Side-chain swaps in a minibinder against a Cupriavidus cytoskeletal protein

Target, a polymer-forming cytoskeletal protein from Cupriavidus (possibly one domain of it): MSAIPYFSFLQAGFTVHGDIVSDHGLTCVGLVDGNIASTNGLVHIAKGSVVRGNVVGEHVVLDGTVEGEIRARSSVLLNGRVKGRVIYGGTIRLGEGADLEGATLSRAPILEYNETTRTDTAAHAETIS

Starting binder, the first reference: LNATIIITDEDGNIIIVKITVTKDDIIIVTITDDDGKTVEFEKDKKKDKDDIEREFTDKNGNKVTVRISKKGEIEITEKDASESQ

Backbone model:
């Protein structure tokens, strides 16, 4: 594969049933019935997008809806709706659009973050060839 | 908006940041460590036109900075004592 990762777009009208695994930035505008995991770059859940599972990334920007957990290693901006837990390892920002009813937010050190969230990441790593 | 943020350092010490935005657009932030040291401050979005920044340092040197912009965006930045020196 070519050396430099780019942002990928999941356009409005796309529905993904399953998990998305990436090594670069991703903007999601569509519906994902599953999980998103990225090892690098920014994961942006755009306004109008719904992720019914978990989102794991280095930097996560939420303008849409995440029904599961968000795990962001370095930063998270919450300007949309999250129903599950948010675990972050650096900076958290809460925007005016944040809807955190029922959500819990915690900062964990990066090393403990990997141990706490490993199960989903390990499963996705096994499915990546 | 009601948010509770739990911050844990490498030694298991805990800082809790509670954020409430009232119906009158008053942002209330309470920061508490596990020894009971507590700091509370407010920003009235409609009356206070400047950004507010407050820093909390626990007994171990862990630092939590809370910045509230004039538009009401709330930013929390943390450093463990081993990282901050």

All structures and effects on binding here come from computation, and none has been measured.

1. The first variant combines A3V, I5F, K71M and E78S. Binder I5 packs on target Y88 and L105, while E78 hydrogen-bonds to target Y88 and forms a salt bridge with R107; A3 and K71 make only glancing contact. This variant should bind far less tightly than the reference, which stays. The model cannot place it reliably. Serine is probably too short to replace the glutamate, and phenylalanine may crowd position 5.

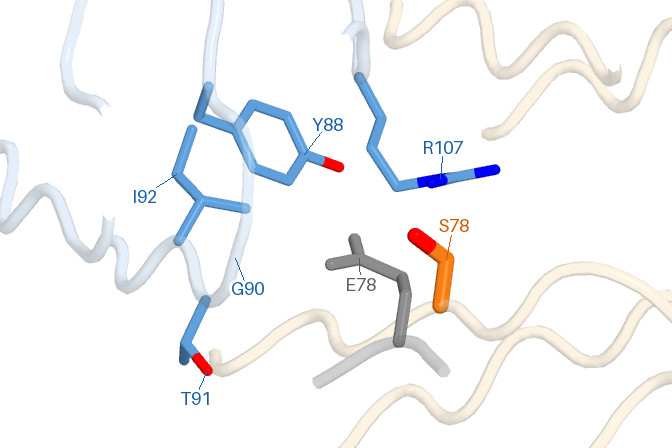
E78S beside target Y88, T91, I92 and R107, with the old side chain gray, the new one orange and target residues blue. In every panel, a dashed line is a polar contact in that particular model; the description keeps to bonds found in a majority of the models.

2. Next come A3V, E75G and D80S. A3 grazes target L94, L100 and L105, E75 lies against target T91 and R93, and E75 and D80 form salt bridges with target R93 and R107, respectively. The modelled complex seems much more loosely bound. V3 packs on target L94 and L100, but G75 and S80 make little contact. Binder E73 takes over the bridge to target R93, apparently without making up for the lost side chains.

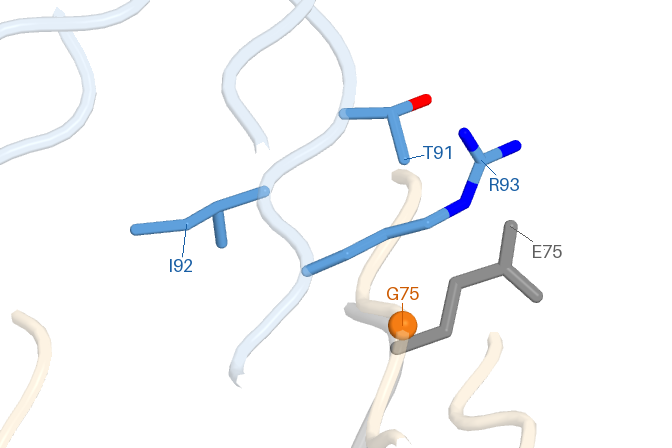
E75G with target T91, I92 and R93.

3. This variant carries L1F, E75Q, I76D and E78N. L1 rests on target L100, I76 pairs its backbone with target I92 and packs against it, and both glutamates bridge to target arginines. Predicted binding is greatly diminished. No dependable pose emerges. Removing the salt bridges and putting a charge beside hydrophobic target I92 are both plausible causes.

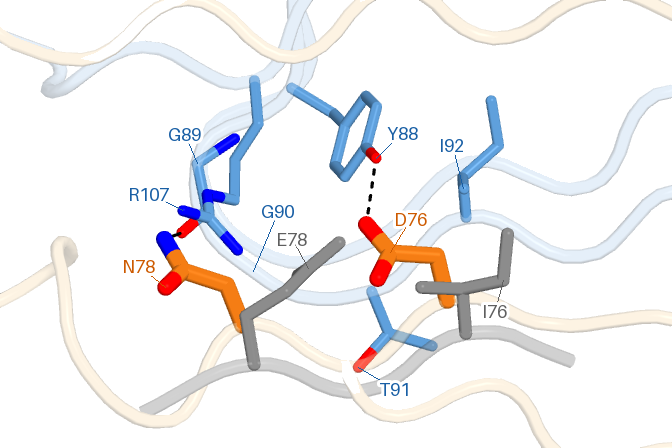
I76D and E78N with target Y88, T91, I92 and R107.

4. The swaps are I6T, I7Q and E78M. I6 makes backbone hydrogen bonds with target L105 and R107, I7 packs on that arginine, and E78 engages both it and target Y88. On this prediction, binding would be stronger, and the variant becomes the reference. T6 keeps the backbone pairing, Q7 now supplies the hydrogen bond to target Y88, and Q7 and M78 both pack on target R107. Binder T8 and T77 add hydrogen bonds to target R107 and T91, respectively. Arginine's long stem offers a packing surface, which may help explain why the salt bridge from position 78 can go.

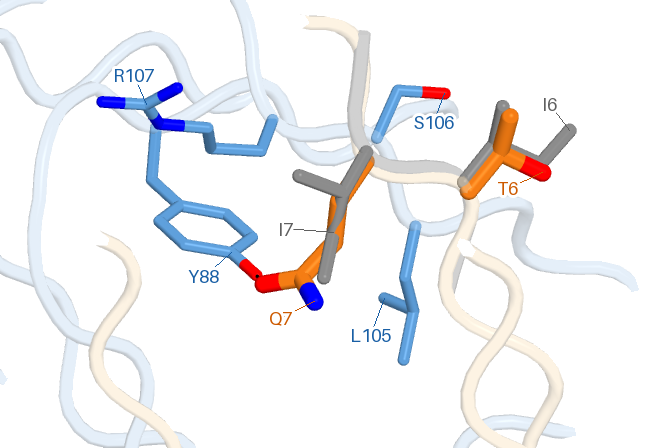
I6T and I7Q with target Y88, L105, S106 and R107.

5. I76N, T77L and M78L alter consecutive residues of the binder's seventh strand. I76 packs on target I92, T77 hydrogen-bonds to target T91, and M78 lies on target R107. The variant is predicted to be strongly affinity-reducing. Its placement is uncertain, but the swaps reverse the local chemistry: a hydrophobic contact turns polar, and its neighbour loses a hydroxyl.

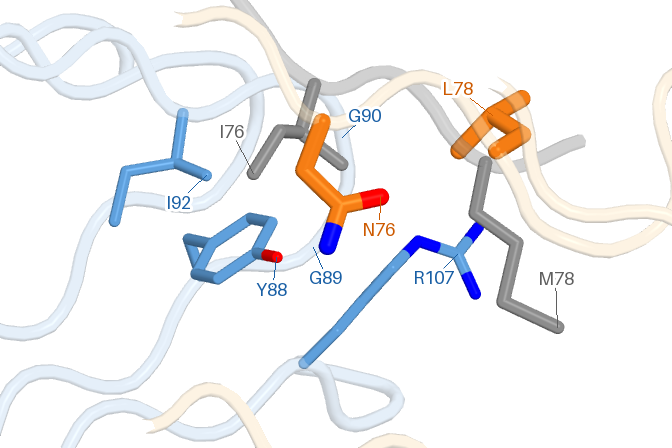
I76N and M78L with target Y88, I92 and R107.

6. E10I and G72R change residues that only brush the target, E10 at target P109 and I110, and G72 at target L94. This variant should bind about as well as the reference, which is kept. I10 remains marginal, while R72 forms a salt bridge with target E96. Such a pair at the rim may gain little because water competes for both charges.

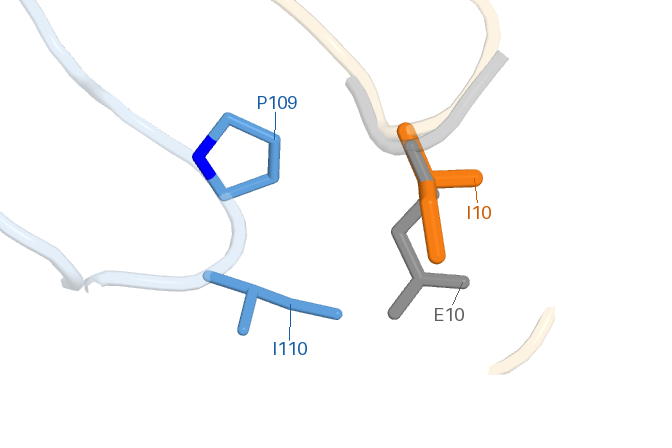
E10I with target P109 and I110.

7. A3V returns with E10K, K43R and R67I. A3 sits loosely by target L94, L100 and L105, E10 skims target P109 and I110, and K43 and R67 have no lasting target contact. With these swaps, the predicted complex seems more tightly bound, and all four are carried forward. V3 packs on target L105, K10 stays peripheral, and R43 and I67 remain off the interface. Valine may fill the hydrophobic patch better than alanine, though nothing isolates it, and it did not rescue variants 1 and 2.

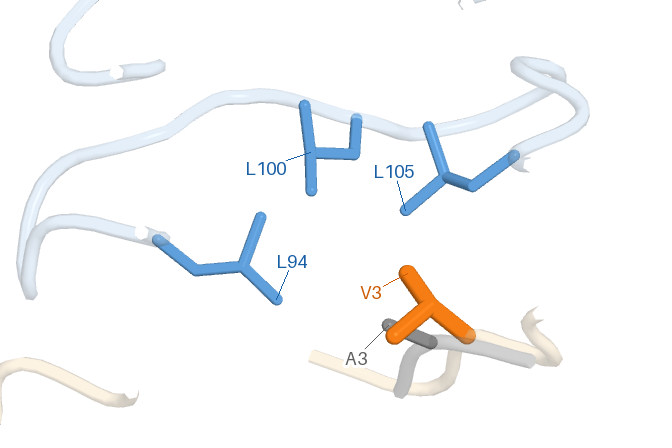
A3V with target L94, L100 and L105.

8. This variant has I5V, I19E, K45L and I74L. I5 packs on target Y88 and L105, I19 grazes target L94, I74 pairs with the backbone of that leucine, and K45 makes no steady contact. Computed binding is sharply diminished. The model settles on no reliable arrangement. Valine may leave a gap at position 5, and E19 could bring a charge near a hydrophobic surface.

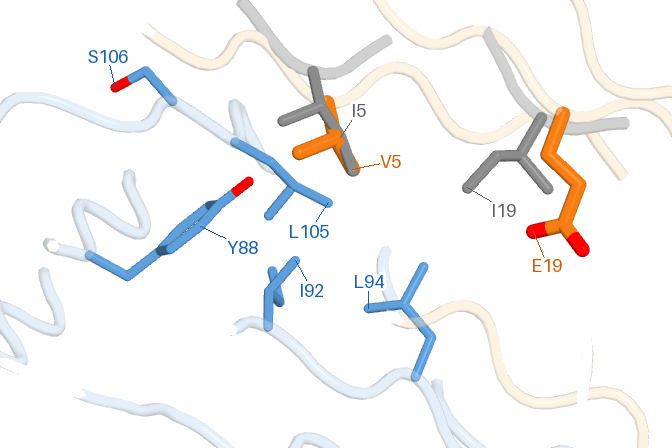
I5V and I19E, laid onto the earlier design's pose, with target Y88, I92, L94 and L105.

9. I76W and M78W replace residues that pack on target I92 and R107 and, in the current reference, pair with the backbone of target I92 and G90. On this prediction, binding would be much weaker. There is no trustworthy pose to inspect, but two bulky rings may keep the strands too far apart to pair.

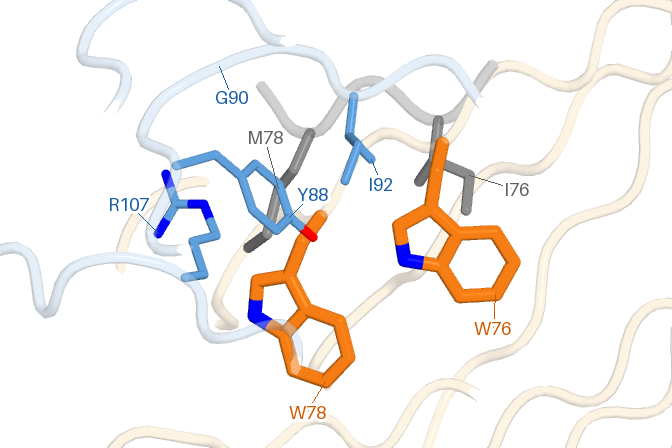
I76W and M78W with target Y88, G90, I92 and R107.

10. The swaps are K10L, I74L and I76Q. K10 lightly contacts target P109, I74 pairs with target L94, and I76 both pairs with and packs on target I92. The prediction classes this variant as strongly affinity-reducing. L10 packs on target P109, L74 and Q76 keep their backbone bonds, and Q76 hydrogen-bonds to target Y88. However, packing on target I92 disappears, along with the binder's hydrogen bonds to target G90 and T91. A new polar contact seems a poor exchange for that hydrophobic fit.

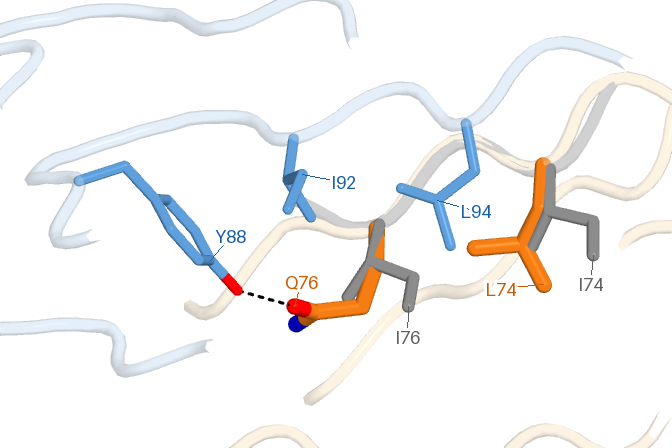
I76Q and I74L with target Y88, I92 and L94.

11. L1V, T4I, K45R and I76P come together. L1 and T4 just reach target L100 and L105, K45 has no regular partner, and I76 holds target I92 through backbone and side chain. This variant should bind far less tightly than the reference. Its pose is unresolved. Proline is the likeliest cause, since it lacks the backbone NH used in strand pairing.

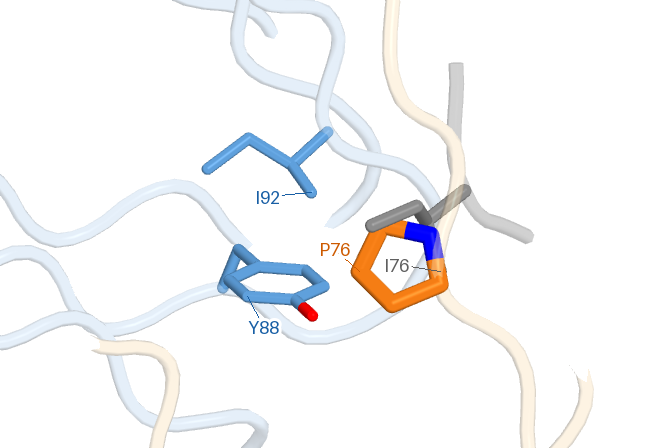
I76P with target Y88 and I92.

12. Here the swaps are D9Q, K10Q and E75L. D9 and K10 hover near target P109, D9 also near target R107, and E75 packs on target T91 and R93. The modelled complex seems much more loosely bound. Q9 hydrogen-bonds to target R107, Q10 packs on target P109 and I110, and L75 retains the old packing. Yet binder E73, T77 and M78 lose contacts with target R93, T91 and G90, respectively. Glutamate may help seat this strand beside the positive arginine, even without a steady salt bridge.

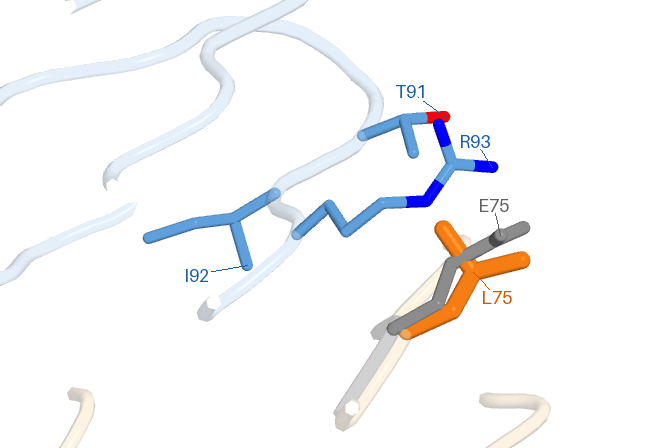
E75L with target T91, I92 and R93.

13. This variant combines T4I, Q7R, E73S and T77E. T4 grazes target L105, Q7 engages target Y88 and R107, E73 packs on target R93, and T77 hydrogen-bonds to target T91. Expected binding is greatly diminished. The model finds no convincing placement. R7 may repel target R107, while serine offers target R93 less surface and no opposite charge.

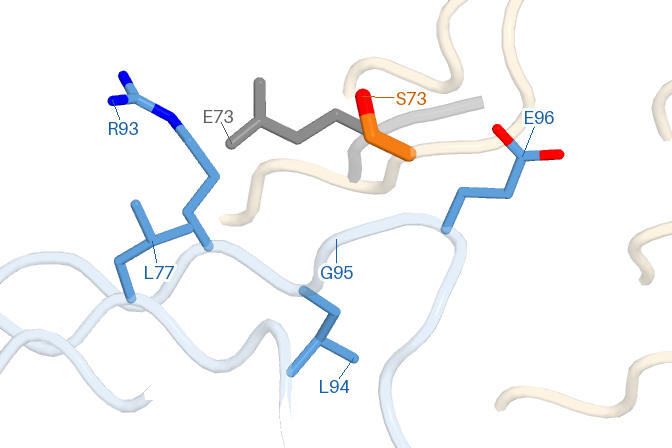
E73S with target R93, L94, G95 and E96.

14. Next are T4W, Q7W and I76V. T4 is at the edge of target L105, Q7 hydrogen-bonds to target Y88 and packs on R107, and I76 packs on target I92. On this prediction, binding would be much weaker. W4 adds little, W7 keeps only the arginine packing, and V76 still contacts target I92. Binder I74 and M78 gain contacts, but backbone bonds from T8 to target R107 and from M78 to target G90 vanish. The bulk at position 7 may pry these strand ends away, so valine cannot be blamed alone.

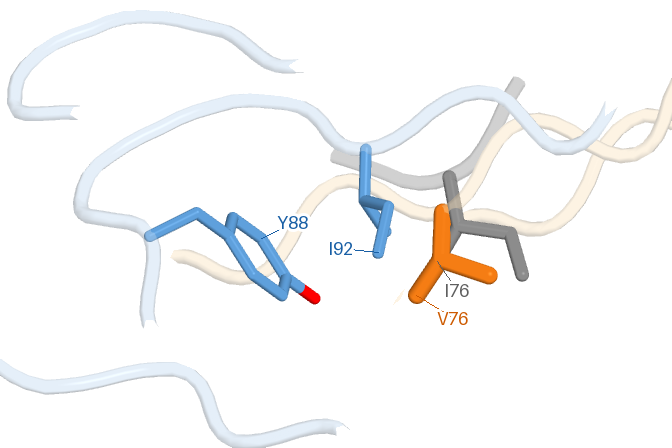
I76V with target Y88 and I92.

15. L1S and E55T replace a terminal leucine that now only skims target L100 and a glutamate with no persistent target contact. The variant is predicted to be affinity-enhancing and becomes the reference. Neither new residue holds on to the target, so the contacts do not explain the gain.

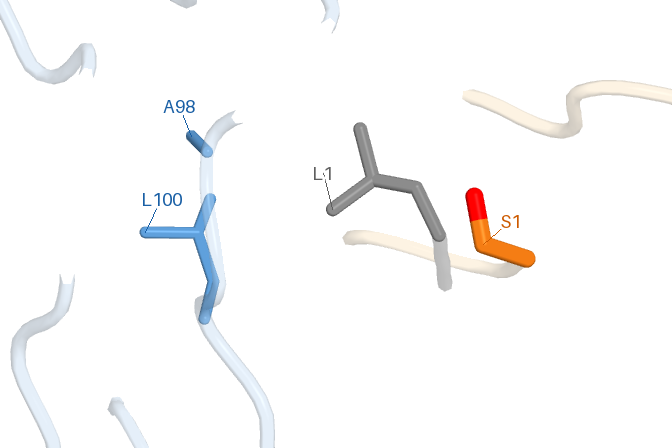
L1S with target A98 and L100.

16. The swaps are D9E, G72W, I74M and T77S. D9 brushes target R107 and P109, G72 sits near target L94 and E96, I74 pairs with target L94, and T77 hydrogen-bonds to target T91. This variant should bind far less tightly than the reference. It cannot be positioned with confidence. Losing the strand-favoring, beta-branched isoleucine and threonine may loosen the pairing, and tryptophan may be too large.

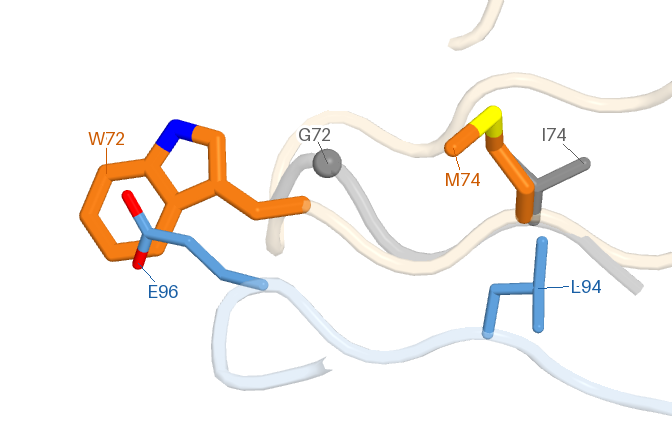
I74M and G72W with target L94 and E96.

17. T6I and Q7I restore starting residues, alongside T38V and M78F. T6 pairs with target L105 and R107, Q7 hydrogen-bonds to target Y88, Q7 and M78 pack on target R107, and T38 has no stable contact. The predicted complex seems about as tightly bound, and the reference stays. Backbone pairing and arginine packing survive, while the hydrogen bond to target Y88 and binder D80's salt bridge are lost. This suggests that pairing and packing matter more here than either polar contact.

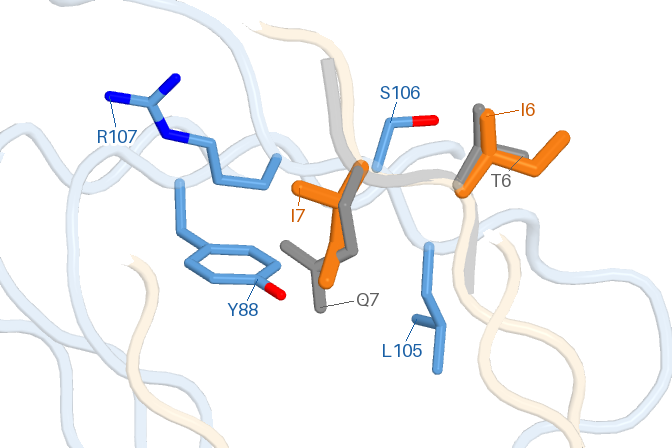
T6I and Q7I with target Y88, L105, S106 and R107.

18. This variant carries T4V, Q7H, I74K and D80H. T4 grazes target L105, Q7 contacts target Y88 and R107, I74 pairs with target L94, and D80 bridges to target R107. Predicted binding is sharply diminished. No reliable complex emerges. Lysine may suit neither the strand nor its hydrophobic neighbour, though the other swaps could contribute.

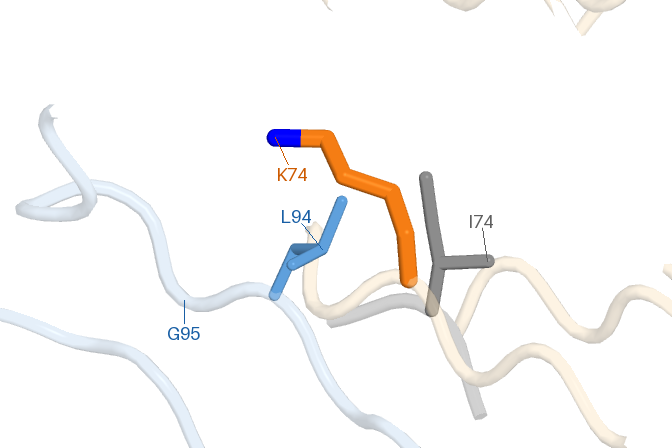
I74K with target L94 and G95.

The best design is variant 15, which accumulates the swaps of variants 4, 7 and 15. It has a confidently modelled interface and is predicted to bind far better than the start.

Its sequence: SNVTITQTDKDGNIIIVKITVTKDDIIIVTITDDDGKTVEFERDKKKDKDDIERTFTDKNGNKVTVIISKKGEIEITMKDASESQ

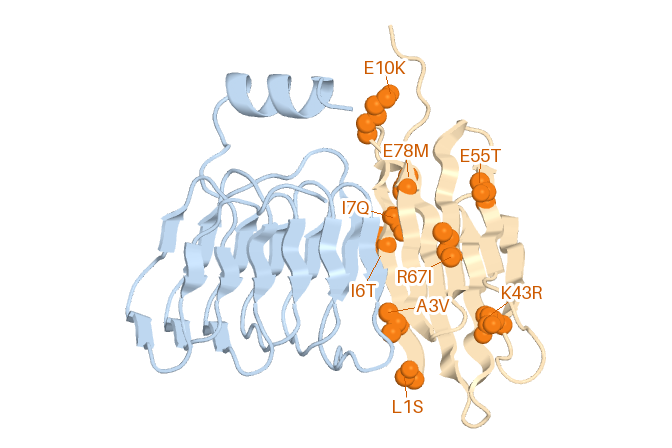
The final complex, with the target pale blue, the binder pale orange and side chains that differ from the start as orange spheres.

The predictions favor a binder that pairs two strands with the target's backbone: positions 6 and 8 with target L105 and R107, and positions 74, 76 and 78 with target L94, I92 and G90. They favor hydrophobic side chains of moderate size at 3, 5, 74 and 76, with V3 on target L100 in the final model, I5 on target Y88 and L105, and I76 on target I92. Every variant altering I5, I74, E75, I76 or T77 fares far worse, although always with other swaps present.

Around the target's arginines, the models favor glutamates at 73 and 75 beside R93, and side chains that pack along R107: glutamine with methionine, or isoleucine with phenylalanine, at 7 and 78. Binder T77 supplies a hydrogen bond to target T91, while D80's salt bridge appears dispensable. The predictions argue against polar residues or proline at 76, tryptophan within the paired strands, positive charges at 7 or 74, and new rim contacts that come at the expense of backbone pairing.